# Side-chain replacements in a nanobody directed at terminal repeat-encoded protein

The target was terminal repeat-encoded protein, represented by this sequence: MDNIKGIIVTTTCANFKEGGILIINKDLTSLPLEEALERIEIGLETNSNIKLPHKDNKGYSIILPSSIVGYDVHIEEEEL

The starting binder was this nanobody, numbered sequentially like the target: QVQLQESGGGLVQPGGSLRLSCAASGFTFEYSRMSWVRQAPGEGREWVSYISSDGDDTYYADSVKGRFTIARDNVKNTLYLLMDSLKSDDTAVYYCARREYRKVGNILRLVSAVWGQGTQVTVSS

This is the structural model for those sequences.
């Protein structure tokens, strides 16, 4: 599999000037990014909340599937 | 038509082993990322394992690490889940899932996702 560098999620949150962008990477979550991606996809497919532990494991990010407009999976170029 | 058919489930004692298979057709299997997901009655969906299209990268949920092994055979278009040291908590319907991505530069975009019908695994003491 390509090495996932990050997942950029576009949300409907109106409070962000950048269009409601959430960047999911090693600074956000303690999960391997492959697992984070699987959780996002399952949440979208089943209309279930997406729960990602924070990097320090002392909290969670919860993403409502209804708030997701789209997402991009960024990979490292060397996999090409 | 894209089809995924799981098999190999059954009743097994705690500590036992099973091998699940997922026969795939109707798509280019060697370009697809494949995963196993399980669901116990009344529970949420739990991702189990993921394997890259070429089989070089494998990932596991913490609850199954060291006990389950995902594998694929791109010649036979078949995905496997080898389950060892089974526990009652592993009782669930196991689904294989295929995800297809389009690469645009350094970005992967999900194009489609397909699920099988599931195979029941029951671990009873």
């Amino acid at each position: 599999m390509d090495n996932i560098k990050g997942i950029i999620v576009t949300t409907t949150c109106a409070n962000f000037k950048e269009g409601g962008i959430l960047i999911i990477n090693k600074d956000l979550t303690s999960l391997p990014l492959e697992e984070a991606l699987e959780r996002i996809e399952i949440g979208l497919e089943t209309n279930s909340n997406i729960k990602l532990p924070h990097k320090d494991n002392k909290g969670y990010s919860i993403i409502l599937p209804s708030s997701i407009v789209g997402y991009d999976v960024h990979i490292e170029e060397e996999e090409l | 038509q894209v089809q995924l058919q799981e098999s190999g489930g059954g009743l097994v004692q705690p500590g036992g082993s099973l091998r699940l298979s997922c026969a795939a057709s109707g798509f280019t299997f060697e370009y697809s990322r494949m995963s196993w997901v399980r669901q116990a009655p009344g529970e949420g969906r739990e991702w189990v394992s993921y394997i890259s299209s070429d089989g070089d990268d494998t990932y596991y949920a913490d609850s199954v690490k060291g006990r389950f092994t995902i594998a694929r055979d791109n010649v036979k278009n078949t995905l496997y889940l080898l389950m060892d040291s089974l526990k009652s908590d592993d009782t669930a319907v196991y689904y294989c899932a295929r995800r297809e991505y389009r690469k645009v530069g350094n970005i992967l975009r999900l194009v489609s996702a397909v699920w099988g019908q599931g195979t029941q695994v029951t671990v009873s003491s």

All structures and outcomes were computed predictions, and none rested on a binding measurement.

## 1. I107V

The first variant carried I107V in the binder's CDR3, which diminished predicted binding. Valine keeps the branched shape of isoleucine but is a methyl group smaller. Neither design could be placed reliably on the target, so no contact explained the loss. The starting design remained the baseline.

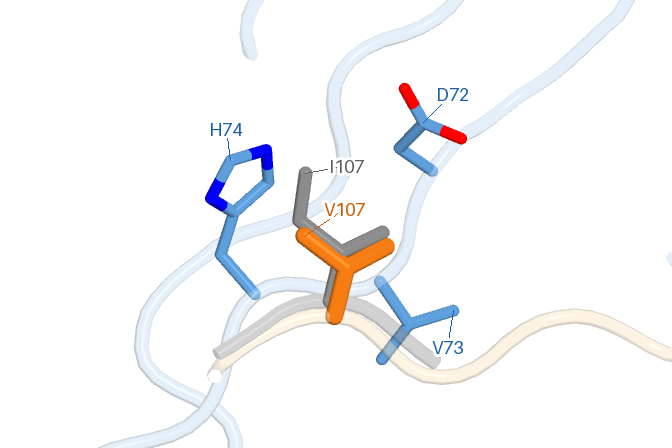
I107V beside target D72, V73 and H74, with the old side chain in gray, the new one in orange and target residues in blue. Each close-up shows one of several predicted models, with close polar atoms joined by dashes; some don't hold up in repeat predictions, and the text doesn't count them.

## 2. D56P

Introduced into CDR2, D56P produced a gain in predicted binding and became the baseline. The binder now adopted a defined pose, although P56 made no persistent contact with the target. Proline may have stiffened the loop, or removing a negative charge may have suited this acidic target.

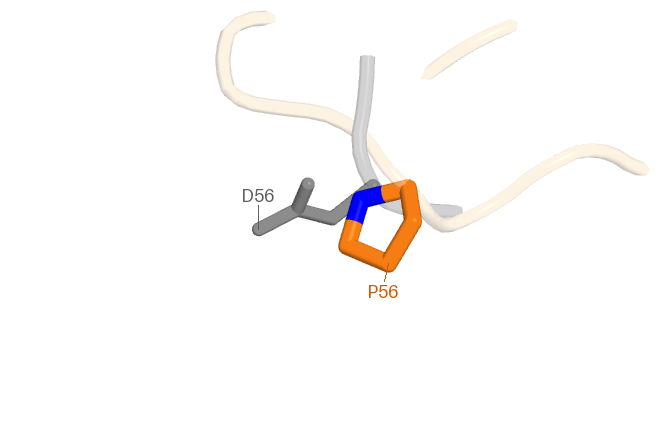
D56P, with the old binder superimposed on the new pose and no target residue near enough to draw.

## 3. K103F

With K103F in CDR3, the binder was expected to bind far worse, and the baseline was kept. K103 had rested against target I75, whereas the variant had no dependable pose. Although phenylalanine might seem suited to an isoleucine neighbour, target I75 is followed by a run of glutamates, which probably favored a flexible, positive side chain.

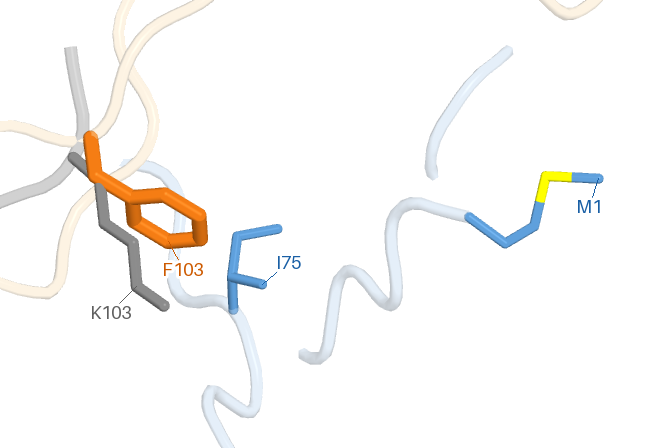
K103F with target M1 and I75.

## 4. S35N+L110M

The S35N+L110M variant was predicted to bind much more weakly than the baseline and was discarded. In CDR1, S35 had hydrogen-bonded to target E38, while L110 in CDR3 had only grazed target E41, E45 and Y71. No reliable pose remained. The larger asparagine may have fitted poorly beside E38, but neither replacement was tested alone.

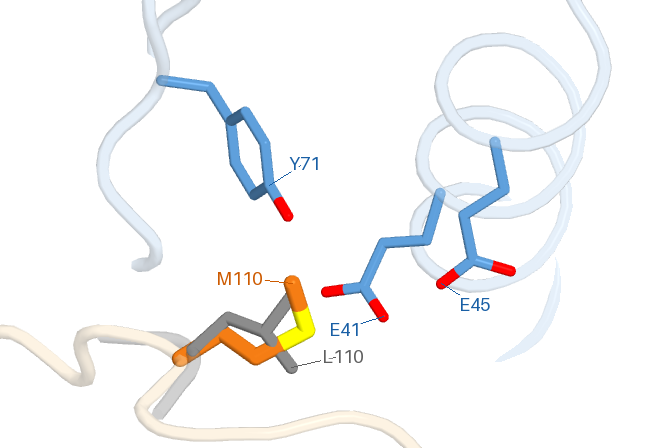
L110M with target E41, E45 and Y71.

## 5. R99N+L110S

When introduced into CDR3, R99N+L110S severely impaired modelled binding, and the baseline stood. R99 had formed salt bridges with E38, E41 and E45 along a target helix. A short, neutral asparagine cannot reproduce these, which plausibly explained why the pose became uncertain, although exchanging the lightly contacting L110 for serine may have contributed.

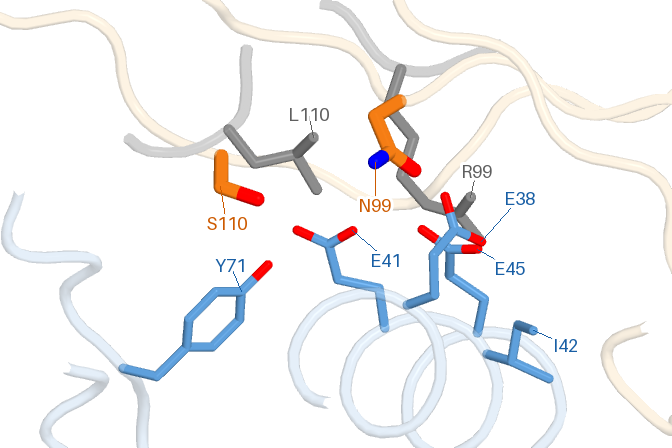
R99N+L110S superimposed on the earlier pose, with target E38, E41, I42, E45 and Y71.

## 6. R99F

R99F greatly destabilized the predicted complex and was not retained. This single replacement was enough to leave the binder without a settled position. Phenylalanine offered bulk that might have replaced the packing of R99 against target E41, but no charge for the surrounding glutamates, suggesting that size alone was insufficient.

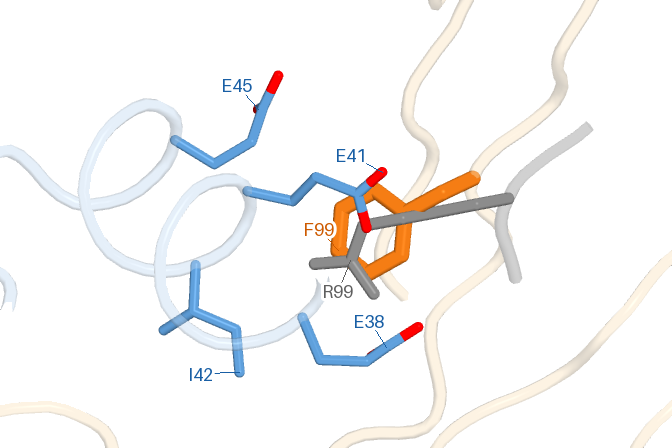
R99F with target E38, E41, I42 and E45.

## 7. Y59K+R109I

This variant combined Y59K+R109I, which diminished computed binding and left the baseline in place. Y59 in CDR2 had lightly touched target E34, and R109 in CDR3 had formed a salt bridge with target D72. Isoleucine cannot make that bridge, and without a trustworthy pose there was no evidence that K59 compensated by pairing with E34. Either replacement could have been responsible.

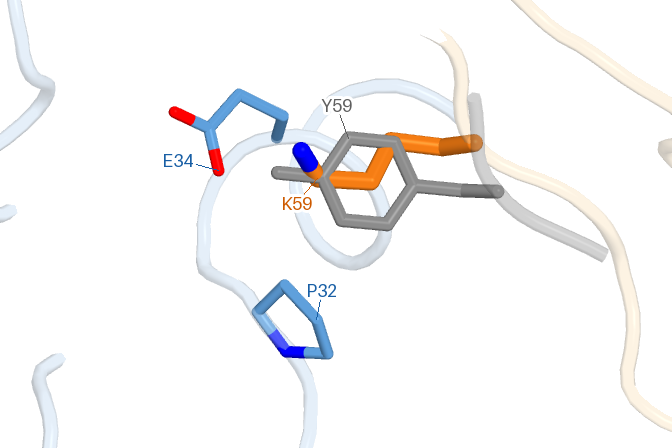
Y59K with target P32 and E34.

## 8. R99K

Introduced into the baseline, R99K produced a loss in predicted binding and was rejected. The loss was milder than with phenylalanine, consistent with some benefit from positive charge, yet the pose was again unresolved. The broad guanidinium group of arginine could probably span target E38, E41 and E45 in a way that the single amine of lysine could not.

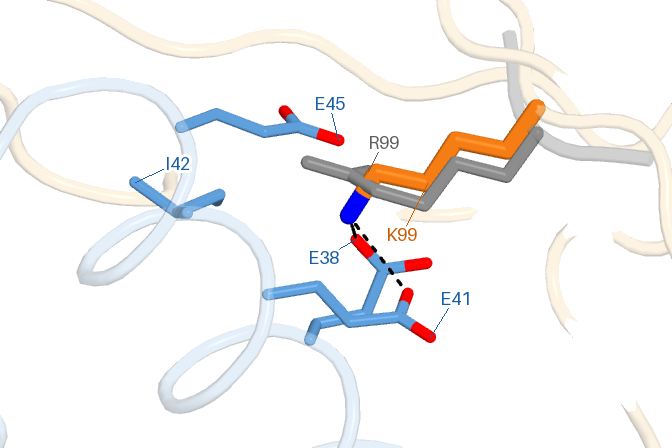
R99K with target E38, E41, I42 and E45.

## 9. G55D+K103R

With G55D+K103R in place, the binder was expected to bind better, and both replacements entered the baseline. In CDR2, D55 brushed target M1, where glycine had made no lasting contact. R103 preserved the packing against target I75 and added a salt bridge to target E78, while binder A113 came to lie against target E45. The reach of arginine may have helped, but its contribution was not isolated.

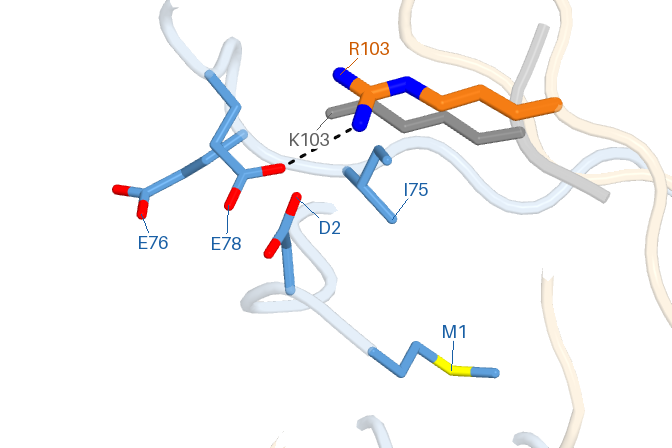
K103R with target M1, D2, I75, E76 and E78.

## 10. S32T

The S32T variant was predicted to bind more strongly and became the baseline. Neither residue at this CDR1 position made sustained contact with the target. Elsewhere, binder R33 lost its salt bridge to target E38, and binder Y101 its packing against target E41. The contacts therefore did not explain the gain.

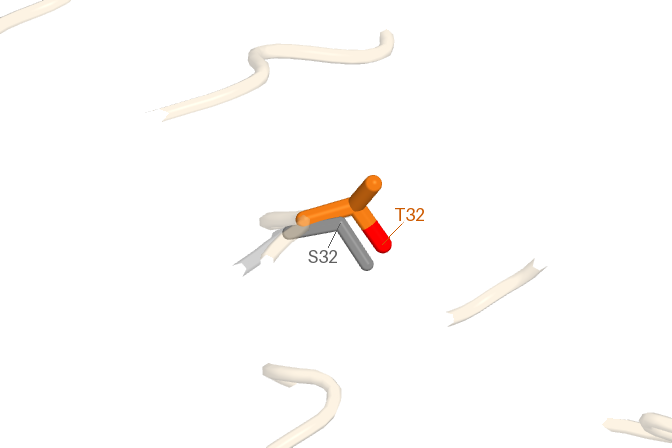
S32T, with no target residue close enough to be shown.

## 11. R99N+R103H

When introduced together, R99N+R103H strongly impaired predicted binding, and neither was kept. R99 had bridged the target's helical glutamates and R103 had lain against target I75, but the variant could not be positioned with confidence. Because histidine is mostly neutral, CDR3 probably lost positive charge at both sites. As in variant 5, the effect of R99N could not be separated from that of its partner.

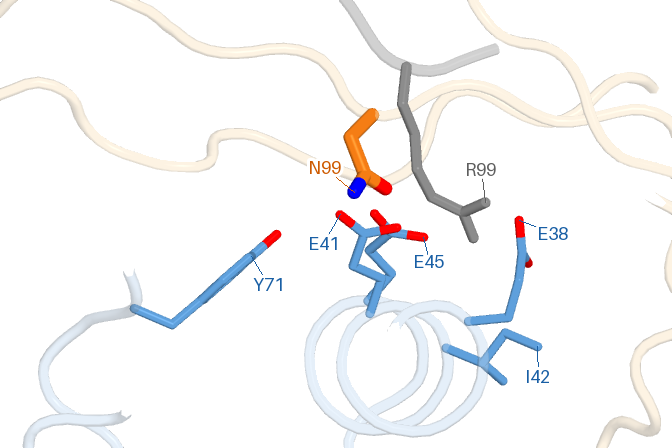
R99N superimposed on the earlier pose, with target E38, E41, I42, E45 and Y71.

## 12. P56D+R103K

The double reversion P56D+R103K left the predicted stability of the complex about unchanged, so the baseline kept P56 and R103. Position 56 still had no steady contact. K103 retained the packing against target I75 and formed salt bridges with target D2 and E77, while binder R33 regained its bridge to target E38. Proline was thus apparently dispensable in this background, although opposing effects might have cancelled.

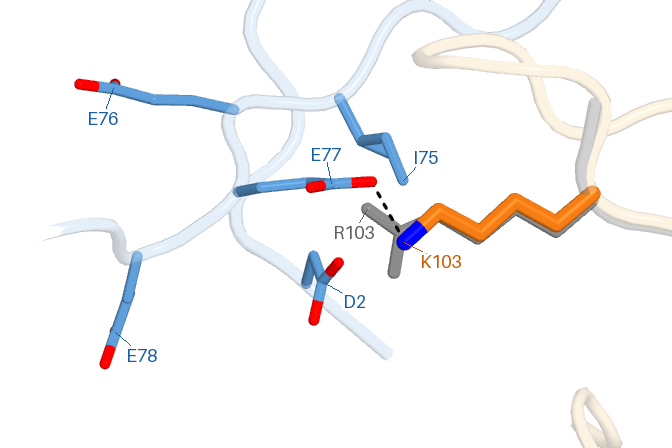
R103K with target D2, I75, E76, E77 and E78.

## 13. M34F+I107V

The pair M34F+I107V enhanced modelled binding and was carried forward. Position 34 in CDR1 made no steady target contact before or after, and V107 lay against target D72 and H74 as isoleucine had. Binder R33 recovered its salt bridge to target E38, and binder S52 gained a hydrogen bond to the backbone of target M1. F34 may have adjusted the loops from within. However, I107V had been unfavorable alone only in a different background, so the credit could not be assigned.

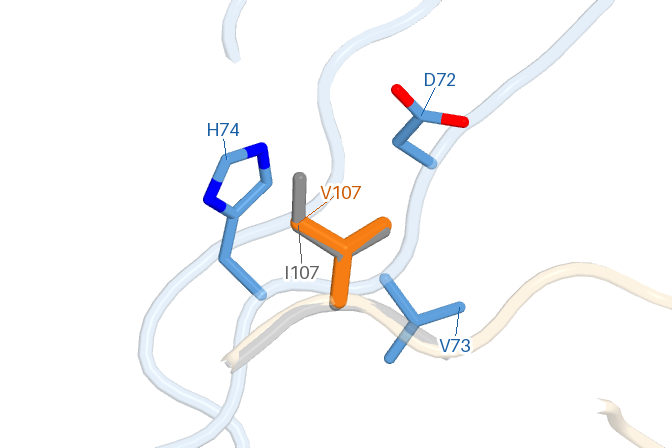
I107V with target D72, V73 and H74.

## 14. R103K+N106T

Introduced into CDR3, R103K+N106T produced essentially no net change in predicted binding, and the baseline was retained. K103 stayed against target I75 and added a salt bridge to target E76. T106 kept the main-chain hydrogen bond with I75, while its packing shifted from target E77 to E76. Such a bond needs no particular side chain, which may explain the tolerance.

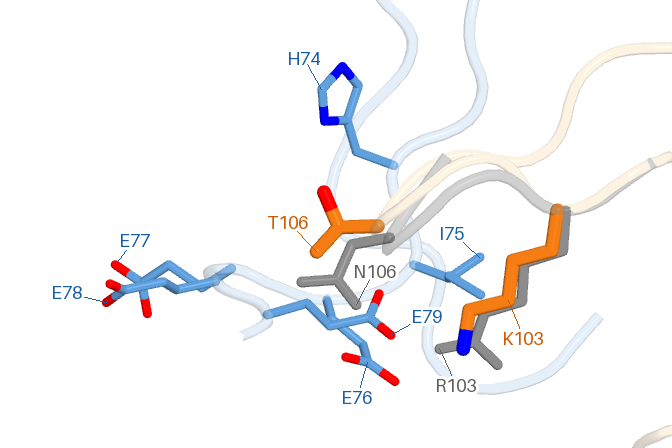
R103K+N106T with target H74 through E79.

## 15. D54W+L108W

With D54W+L108W, the binder was expected to bind far worse, and the variant was dropped. D54 in CDR2 had only skimmed target M1. L108 in CDR3 had paired its backbone with target V73 and packed against target I75. No credible pose survived, perhaps because tryptophan crowded this strand pairing, although added bulk at position 54 could also have interfered.

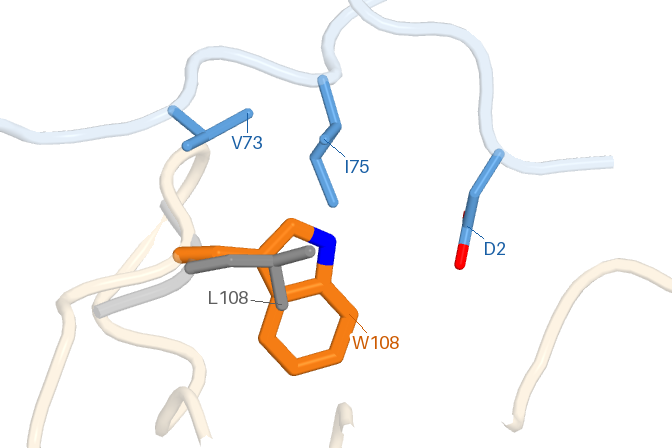
L108W with target D2, V73 and I75.

## 16. R33P+L108I

The R33P+L108I variant was computed to bind much more weakly than the baseline and was set aside. R33 in CDR1 had packed against target L37 and formed salt bridges with target E38 and E41. Proline removes that charge and constrains the backbone, while isoleucine branches closer to the main chain that had paired with target V73. Either could account for the loss of a defined pose.

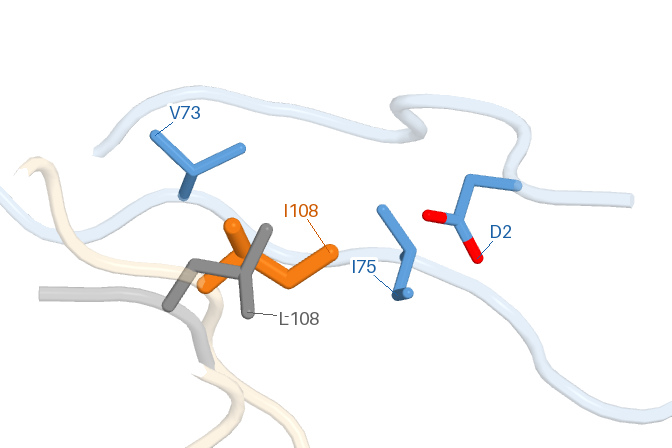
L108I with target D2, V73 and I75.

## 17. Y50F+N106D

When introduced into the baseline, Y50F+N106D impaired predicted binding and was not adopted. F50 in CDR2 preserved the packing against target E34 and E38. D106 kept the backbone bond to target I75 but placed a negative charge beside target E77, where asparagine had packed. Binder D54 gained a hydrogen bond to the backbone of target M1 but also approached target D2. Repulsion between like charges was a plausible cause, although loss of the tyrosine hydroxyl could not be excluded.

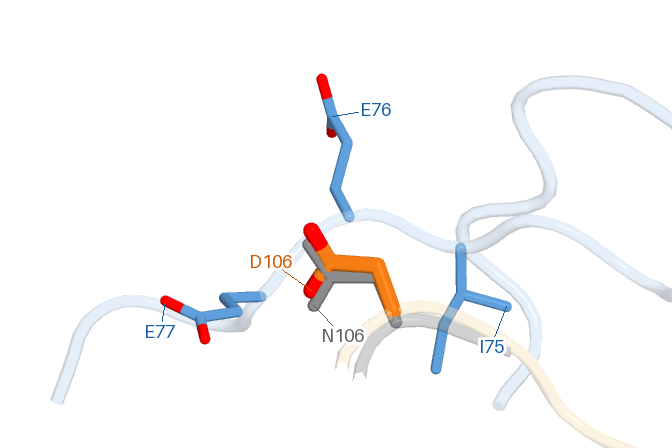
N106D with target I75, E76 and E77.

## 18. R33Y+R103L

R33Y+R103L sharply destabilized the modelled complex, and the baseline was unchanged. R33 had paired with target E38 and E41, and R103 had contacted target I75, whereas the variant found no reliable placement. Both new side chains can pack but neither is positive, so poorer charge complementarity was a likely explanation for their joint effect.

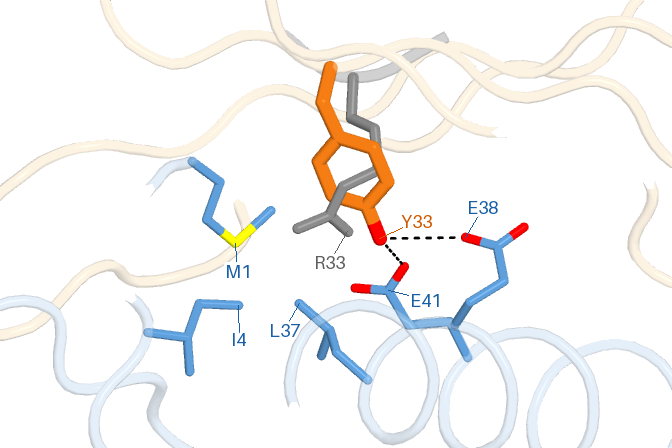
R33Y with target M1, I4, L37, E38 and E41.

## The resulting design and the preferences of the target

The best design overall was variant 13, carrying S32T+M34F+G55D+D56P+K103R+I107V. It had a confidently modelled interface and was predicted to bind far better than the starting nanobody.

Its sequence was: QVQLQESGGGLVQPGGSLRLSCAASGFTFEYTRFSWVRQAPGEGREWVSYISSDDPDTYYADSVKGRFTIARDNVKNTLYLLMDSLKSDDTAVYYCARREYRRVGNVLRLVSAVWGQGTQVTVSS

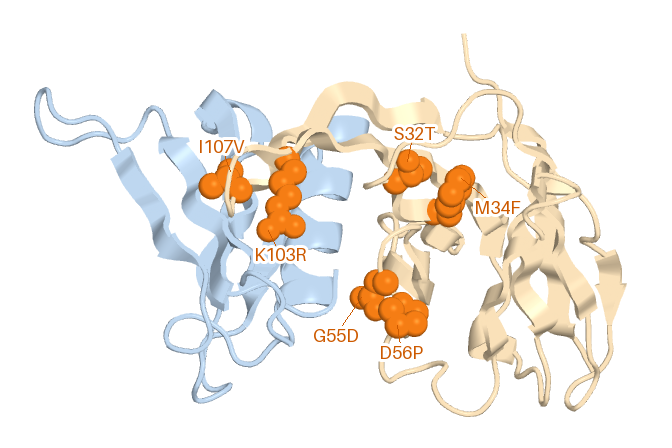
The whole final complex, with the target in pale blue, the binder in pale orange and side chains that differ from the start as orange spheres.

The predictions favored a binder that met the target's acidic helix with arginine. Binder R99 engaged target E38, E41 and E45, and even lysine was an inadequate substitute. Binder R33 added salt bridges, while the small S35 and the aromatic Y101 supplied hydrogen bonds. Around them, binder Y50, Y59 and A113, together with framework V37, R45, W47 and W115, packed along the helix from target E34 to T46.

At the target's strand, the models favored backbone pairing of binder positions 106 and 108 with target I75 and V73. This was accompanied by a neutral polar residue at 106, aliphatic V107 and L108, and R109 opposite target D72. Binder position 103 accommodated arginine or lysine. Gains also came from T32 and P56, which made no steady target contact, although the benefit of proline appeared to depend on the background.

The predictions disfavored replacing R99 or placing phenylalanine at binder position 103. On the weaker evidence of paired replacements, they also argued against removing positive charge at binder positions 33 and 109, enlarging S35, reshaping L108, or setting an acidic side chain beside target E77.